# Fitting a minibinder to a plant SKP1-family protein

The surface covered by this binder was a largely helical stretch of an SKP1 component dimerisation domain-containing protein from green plants (Viridiplantae), with nonpolar side chains in the middle and charged ones around the rim. The binder was a helical miniprotein of 76 residues. All structures and outcomes here came from a model's predictions, and none from laboratory measurement.

Target sequence: MKSYIWLKTCDGSIEQVEEEVAMVIPMVCREVFQNSMGSAKKSAIPLPERVTNTDILSLVLDYCRFHQVLGRSDRERRSFDEKFIRIDQERLCDLAAAAHSLKLKPLVDLTCKALARMIEGKTTEEIRETFHIPDDLTEEEKLEPIRNMPDDSRIRLLNRLYAKKRKELKEKEKQKAAEVEKERMDGLILEIRRRKLHEPKG

Starting binder sequence: SRLLDFAEILLSRDGMYDPEVERLVQAAIEAPSPRERRRALRRLRRYLRRRATTPEQREALAIVMTAYRFALGVPQ

Co-folded model of the target and the binder:
Amino acid sequence: MKSYIWLKTCDGSIEQVEEEVAMVIPMVCREVFQNSMGSAKKSAIPLPERVTNTDILSLVLDYCRFHQVLGRSDRERRSFDEKFIRIDQERLCDLAAAAHSLKLKPLVDLTCKALARMIEGKTTEEIRETFHIPDDLTEEEKLEPIRNMPDDSRIRLLNRLYAKKRKELKEKEKQKAAEVEKERMDGLILEIRRRKLHEPKG
Amino acid sequence: SRLLDFAEILLSRDGMYDPEVERLVQAAIEAPSPRERRRALRRLRRYLRRRATTPEQREALAIVMTAYRFALGVPQ
């Protein structure tokens, strides 16, 4: 008898997957284990944001489906991996991000190795063409050495801008913490008032 | 971009992505000119180089810096 798990991608799609395949994914394994401890309802397991759609999820599941089979040799697994990563660089990047968010370390290692090879030993133009990155530097800017860059006034401006940004982020964190504390305190006040309304007069 | 994501994943895998790296990467992203982007990336590389103590981390440094330079449009 086959058991199934439903997985929900970030875009809201739901995929039905054999339990033994889905259990390769650490967070799915944890959810199944926690649900066996008392959950009465079976619901789709939401996946992290970087598992955006069914195309990326299908790639992850293809990897899991192949490798969860016991008895496959190291040669078979390597041969599959070599064919599996023969996809365009955009899909490979998306797959790496999905694997990382799922903490699926073997897939992260595989995809990162593939991406590193695409970068290794290539010129600036070769990489720009491979990844479709626009060239937004002028020829003059490309030739200008970094160590000849002026100067104290631009560095002071840059430092000021980054200091302002860090201060803004710190204030946002402080405001969030104050909001959480206010909500906690408001809840306590409401509970105290609820108790006083129900206490007999002494 | 996808290349920025890749660099972050590589650094995270090797235990080299911390709040200081995040600040240095953000400085490079927000740099107002390509010259200032190059300077910001040089600071990032210097910081990562001090942190890279294993052979794996040193290999990752070269790849990560290449990825950041290309993602941000800075020559090698």
């Amino acid at each position: 008898m086959k058991s199934y798990i439903w997985l929900k991608t970030c875009d809201g799609s739901i995929e039905q997957v054999e339990e033994e395949v889905a259990m390769v994914i650490p967070m799915v394994c944890r959810e199944v284990f926690q649900n066996s401890m008392g959950s009465a309802k079976k619901s789709a397991i939401p996946l992290p944001e970087r598992v955006t759609n069914t195309d990326i999820l299908s790639l992850v599941l293809d990897y899991c489906r192949f490798h969860q089979v016991l008895g496959r040799s190291d040669r078979e697994r390597r041969s599959f991996d070599e064919k599996f990563i023969r996809i365009d660089q955009e899909r490979l990047c998306d797959l790496a991000a999905a694997a990382h968010s799922l903490k699926l370390k073997p897939l992260v290692d595989l995809t990162c190795k593939a991406l590193a090879r695409m970068i290794e030993g290539k010129t600036t133009e070769e990489i720009r063409e491979t990844f479709h990155i626009p060239d937004d530097l002028t020829e003059e800017e490309k030739l200008e050495p970094i160590r000849n860059m002026p100067d104290d006034s631009r560095i002071r401006l840059l430092n000021r801008l980054y200091a302002k940004k860090r201060k803004e982020l710190k204030e946002k964190e402080k405001q969030k913490a104050a909001e959480v504390e206010k909500e906690r305190m408001d809840g306590l006040i409401l509970e105290i008032r609820r108790r006083k309304l129900h206490e007999p007069k002494g | 971009s996808r290349l920025l994501d890749f660099a972050e994943i590589l650094l995270s895998r090797d235990g080299m992505y911390d709040p200081e790296v995040e600040r240095l990467v953000q400085a490079a992203i927000e740099a107002p000119s390509p010259r200032e982007r190059r300077r910001a990336l040089r600071r990032l590389r210097r910081y990562l180089r001090r942190r890279a103590t294993t052979p794996e981390q040193r290999e990752a440094l070269a790849i990560v810096m290449t990825a950041y330079r290309f993602a941000l449009g800075v020559p090698q």

At the outset, the binder's first helix lay along the target from Glu90 to Ile119 and also reached Phe131 and Ile133. Its fourth helix met the target between Ala116 and Ile127, and its third touched Leu137 and Met149. Each step made one substitution in the best design so far and was judged against that design.

## 1. Aspartate in place of Glu36

With aspartate in place of the binder's Glu36, the design scored below the start. Glu36, in the third helix, had only grazed the target's Met149, and the variant could not be placed on the target with confidence. Aspartate keeps the charge but is less suited to helices, which may have mattered more than that faint contact.

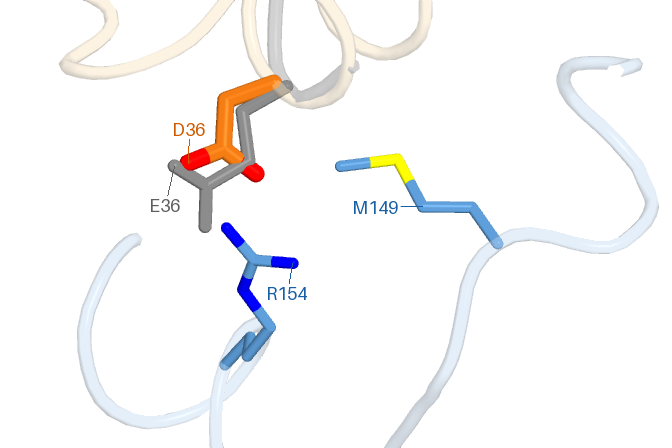
Aspartate in place of Glu36 near the target's Met149 and Arg154, with the old side chain gray, the new one orange and target residues blue. The close-ups each come from a single predicted structure, whose polar contacts are dashed; a bond that most other predictions lack is treated as absent in the text.

## 2. Arginine in place of Ala27

Arginine in place of Ala27, in the binder's second helix, underperformed in silico. The alanine had no consistent contact with the target, and the arginine variant had no reliable pose, so the contacts did not explain the decline.

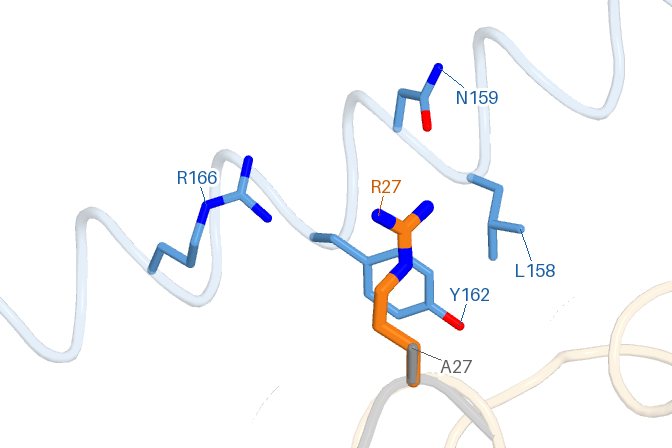
Arginine in place of Ala27, with the target's Leu158, Asn159, Tyr162 and Arg166.

## 3. Histidine in place of Ser12

The modelled interface deteriorated sharply with histidine in place of Ser12. This first-helix serine had just brushed the target's His100, and after the substitution the binder's position was uncertain. A ring may have been too bulky for a spot that accommodated a small hydroxyl group.

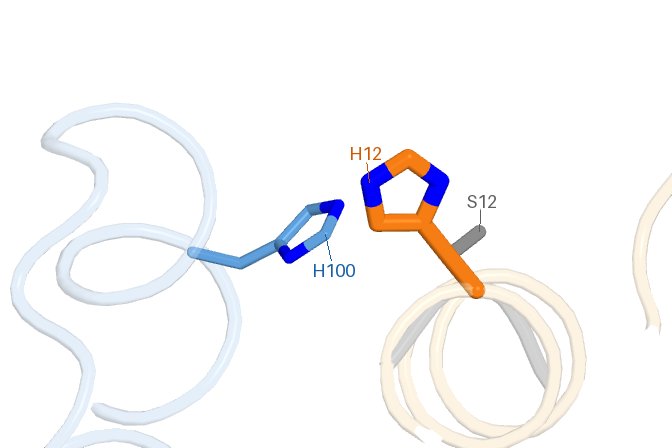
Histidine in place of Ser12, beside the target's His100.

## 4. Aspartate in place of Gln76

Aspartate in place of Gln76 made the design less likely to bind, by the model. The glutamine, at the tip of the binder's tail, had made marginal contact with the target's Thr124, and no dependable complex emerged for the variant. Extra negative charge at the C-terminus may have been unwelcome, though so slight a contact offered little evidence.

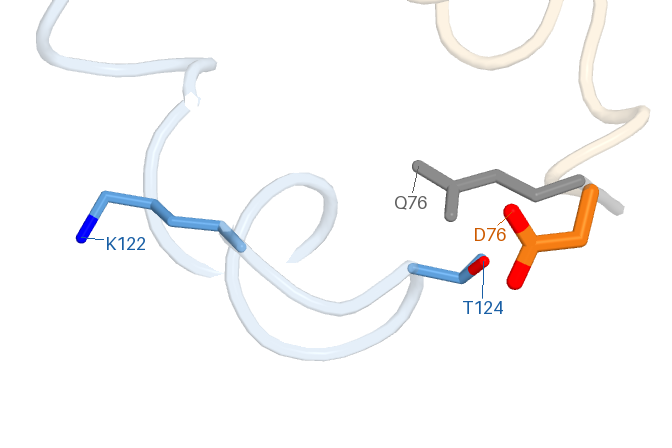
Aspartate in place of Gln76, with the target's Lys122 and Thr124.

## 5. Tryptophan in place of Asp5

Tryptophan in place of Asp5 scored below the starting design. From the first helix, Asp5 had formed a salt bridge, a pairing of opposite charges, with Arg50 in a target loop. The variant's placement was unresolved. Tryptophan offers a broad surface but no negative charge, and its size apparently did not make up for the lost pairing.

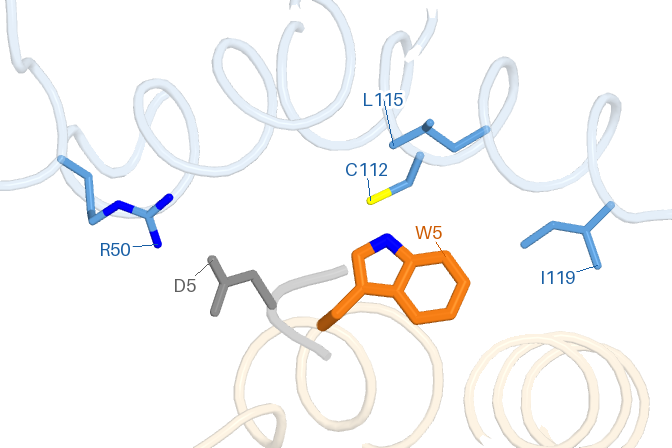
Tryptophan in place of Asp5, with the target's Arg50, Cys112, Leu115 and Ile119.

## 6. Glutamate in place of Arg13

With glutamate in place of Arg13, the design scored far below the start. This first-helix arginine had both rested against the target's Asp109 and formed a salt bridge with it. The model found no convincing pose after the charge reversal, probably because an attraction had become a repulsion between two acids.

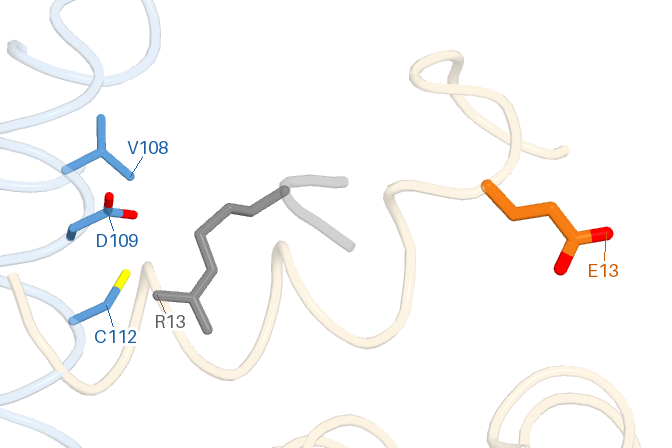
Glutamate in place of Arg13, with the target's Val108, Asp109 and Cys112.

## 7. Glutamate in place of Leu3

Glutamate in place of Leu3 underperformed badly in silico. Near the start of the first helix, the leucine had nestled against the target's Phe131 and Ile133, whereas the variant had no trustworthy position. These nonpolar partners probably suited leucine's branched hydrocarbon and could not compensate a carboxylate for giving up water.

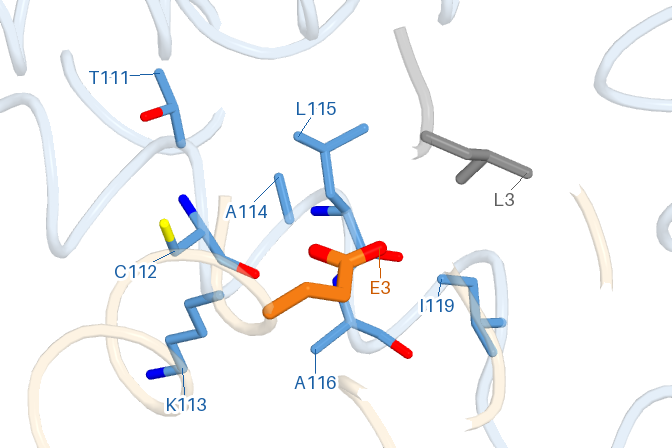
Glutamate in place of Leu3, with target residues including Cys112, Leu115, Ala116 and Ile119.

## 8. Proline in place of Ala71

Proline in place of Ala71 left the design much less likely to bind, by the model. The alanine had made no lasting target contact, yet the variant's docking was uncertain. Proline lacks the backbone hydrogen that a helix uses for hydrogen bonding, so it may have distorted the fourth helix right beside the binder's Phe70, which did lie on the target.

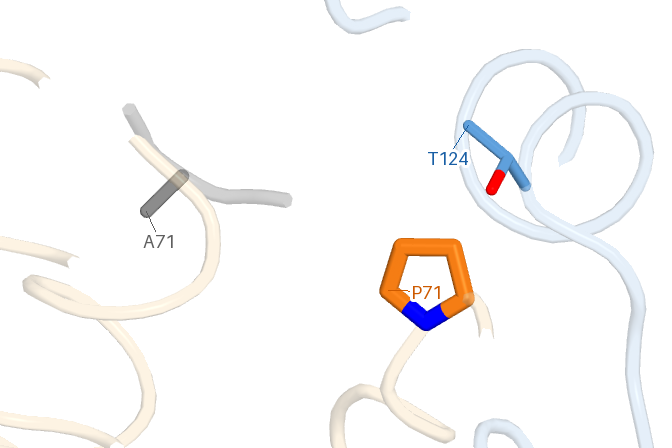
Proline in place of Ala71, near the target's Thr124.

## 9. Leucine in place of Phe6

When leucine took the place of Phe6, the modelled interface deteriorated greatly. The first-helix phenylalanine had sat among the target's Cys112, Leu115, Ala116 and Ile119, and no firm pose was predicted without it. Leucine is also nonpolar, but it is smaller and lacks a flat ring, so it probably filled this site less well. The starting design remained the best so far.

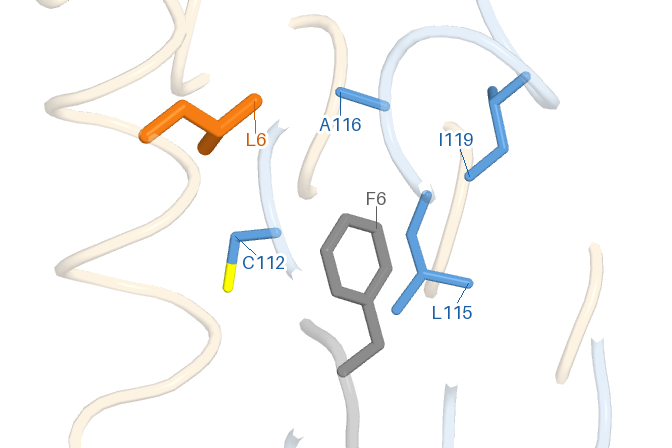
Leucine in place of Phe6, among the target's Cys112, Leu115, Ala116 and Ile119.

## 10. Arginine in place of Pro34

With arginine in place of Pro34, the design scored far above the start. The proline, at the beginning of the third helix, had leaned on the target's Leu137. Arginine kept that contact and added a salt bridge to the target's Asp136, as suits a side chain with a hydrocarbon stem and a positive tip.

The binder also shifted, bringing its Phe70 against the target's Ile133 and its Pro75 against Thr124. The gain may therefore have come from both the charge pair and the adjusted fit. This became the best design so far, and Arg34 was carried forward.

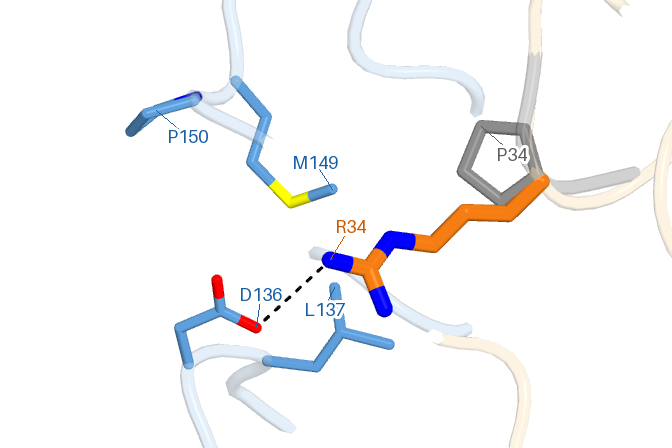
Arginine in place of Pro34, with the target's Asp136, Leu137, Met149 and Pro150.

## 11. Alanine in place of Thr66

Alanine in place of Thr66 fell far below the Arg34 design in silico. Threonine, in the fourth helix, had pressed against the target's Ile119, and the trimmed variant could not be docked reliably. Although alanine favors helices, its lone methyl group probably left a gap against the isoleucine.

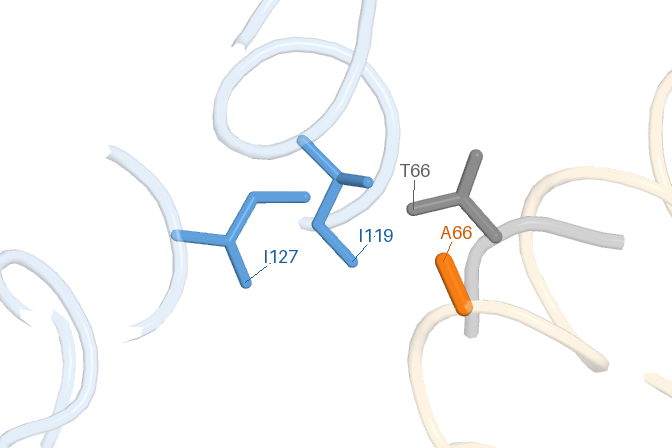
Alanine in place of Thr66, with the target's Ile119 and Ile127.

## 12. Methionine in place of Leu3

The design with methionine in place of Leu3 was much less likely to bind, by the model, than the best so far. Both residues touched the target's Phe131, but the variant adopted a different pose, and the retained contact did not explain the drop. Glutamate and methionine had now both fared poorly here, suggesting that leucine's branched shape mattered as well as its nonpolar character.

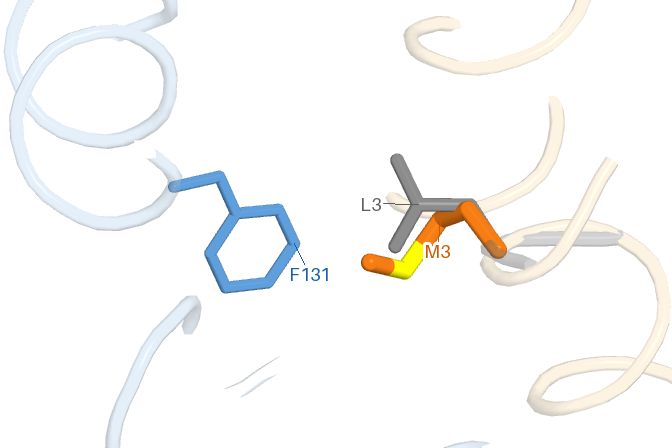
Methionine in place of Leu3, beside the target's Phe131.

## 13. Leucine in place of Asp18

The modelled interface deteriorated steeply with leucine in place of Asp18. Neither side chain at this binder loop position held a contact with the target, yet the binder sat differently. Any explanation was indirect: aspartate often stabilizes turns and helix starts through hydrogen bonds that leucine's side chain cannot make.

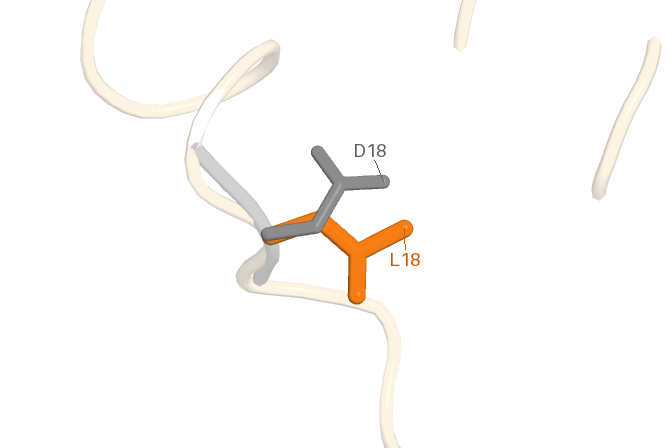
Leucine in place of Asp18, with no target residue near enough to be drawn.

## 14. Alanine in place of Leu4

Alanine in place of Leu4 scored far below the Arg34 design. The leucine had no regular partner on the target, and the variant's pose was in doubt, leaving the contacts uninformative. Leu4 may have helped brace the first helix against the rest of the binder.

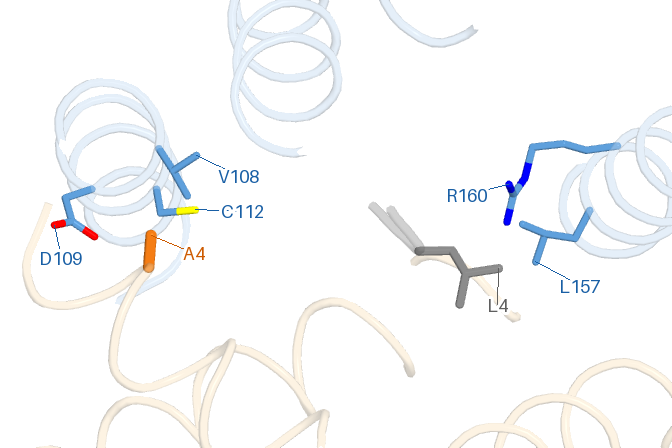
Alanine in place of Leu4, with target residues including Val108, Asp109 and Cys112.

## 15. Methionine in place of Leu10

The modelled interface improved with methionine in place of Leu10. Old and new side chains alike lay against the target's Cys112 from the first helix, and the pose shifted. The longer, more flexible methionine may have fitted more closely around the cysteine, although the unchanged partner left this unproven. Met10 was carried forward with Arg34 in the new best design so far.

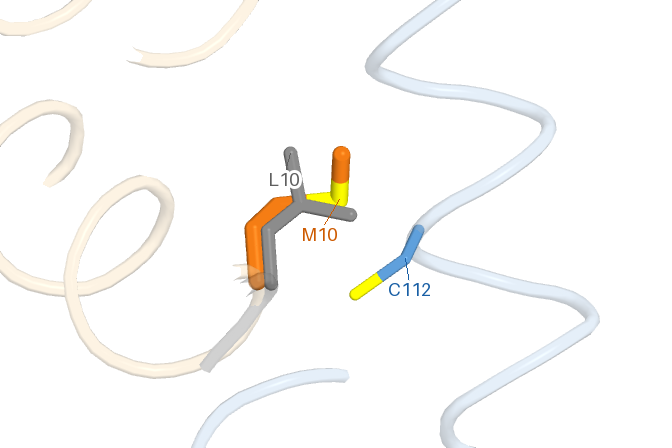
Methionine in place of Leu10, beside the target's Cys112.

## 16. Glutamate in place of Phe70

With glutamate in place of Phe70, the variant heavily underperformed the Met10 design in silico. The fourth-helix ring had been cradled by the target's Thr124, Ile127, Arg128 and Ile133, and the variant had no credible placement. Glutamate could in principle pair with Arg128, but losing aromatic packing and bringing charge near the isoleucines probably cost more.

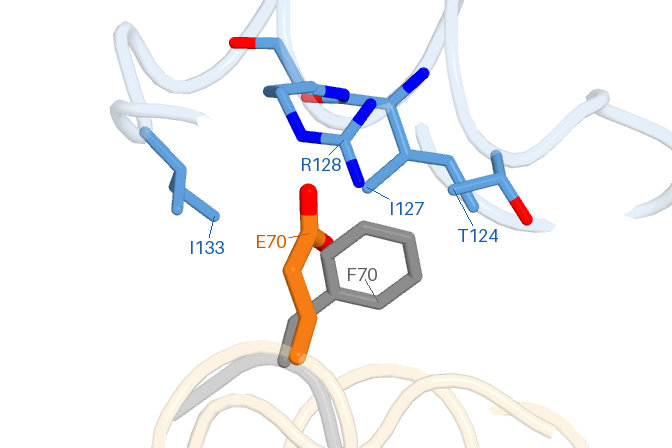
Glutamate in place of Phe70, among the target's Thr124, Ile127, Arg128 and Ile133.

## 17. Asparagine in place of Ile9

Asparagine in place of Ile9 made binding far less likely, by the model. From the first helix, isoleucine had covered the target's Ala96, Ala97 and His100, while the variant's position remained unsettled. A polar amide was probably a poor match for the alanines' methyl groups, and asparagine is also a weak helix former.

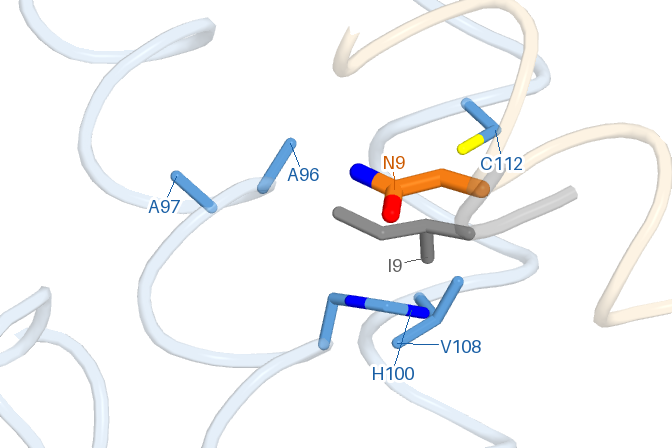
Asparagine in place of Ile9, with the target's Ala96, Ala97, His100, Val108 and Cys112.

## What the predictions favored for this target

The best design overall carried arginine in place of Pro34 and methionine in place of Leu10. It scored far above the start, and its interface was predicted with confidence.

Final binder sequence: SRLLDFAEIMLSRDGMYDPEVERLVQAAIEAPSRRERRRALRRLRRYLRRRATTPEQREALAIVMTAYRFALGVPQ

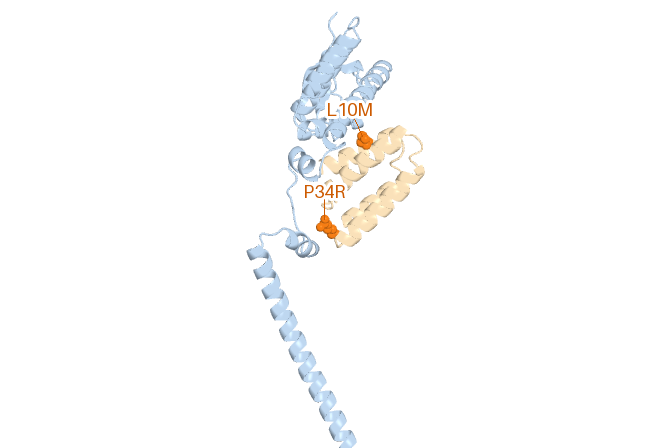
The whole final complex, with the target pale blue, the binder pale orange and the substituted side chains Met10 and Arg34 as orange spheres.

The predictions favored closely fitted, mostly nonpolar side chains on the binder's first and fourth helices. The first presented branched Leu3 to the target's Phe131, aromatic Phe6 to the site between Cys112 and Ile119, Ile9 to Ala96, Ala97 and His100, and flexible Met10 to Cys112. The fourth set Thr66 against the target's Ile119 and aromatic Phe70 among Thr124, Ile127, Arg128 and Ile133. The binder's Ile63 and Pro75 also made contact but were never varied.

Around the rim, the model favored complementary charges: the binder's Asp5 with the target's Arg50, Arg13 with Asp109, and the untested Arg2 with Asp94. The binder's Arg34 paired first with the target's Asp136 and, in the final design, with Glu141, suggesting that a long positive side chain suited this acidic region without needing one fixed partner.

The predictions argued against putting polar or charged groups into the nonpolar sites, shrinking Phe6 or Thr66, enlarging Ser12, breaking charge pairs and inserting proline into the fourth helix. They also favored keeping residues such as Leu4, Asp18 and Ala27, where substitutions were costly even though the original side chains had no steady hold on the target.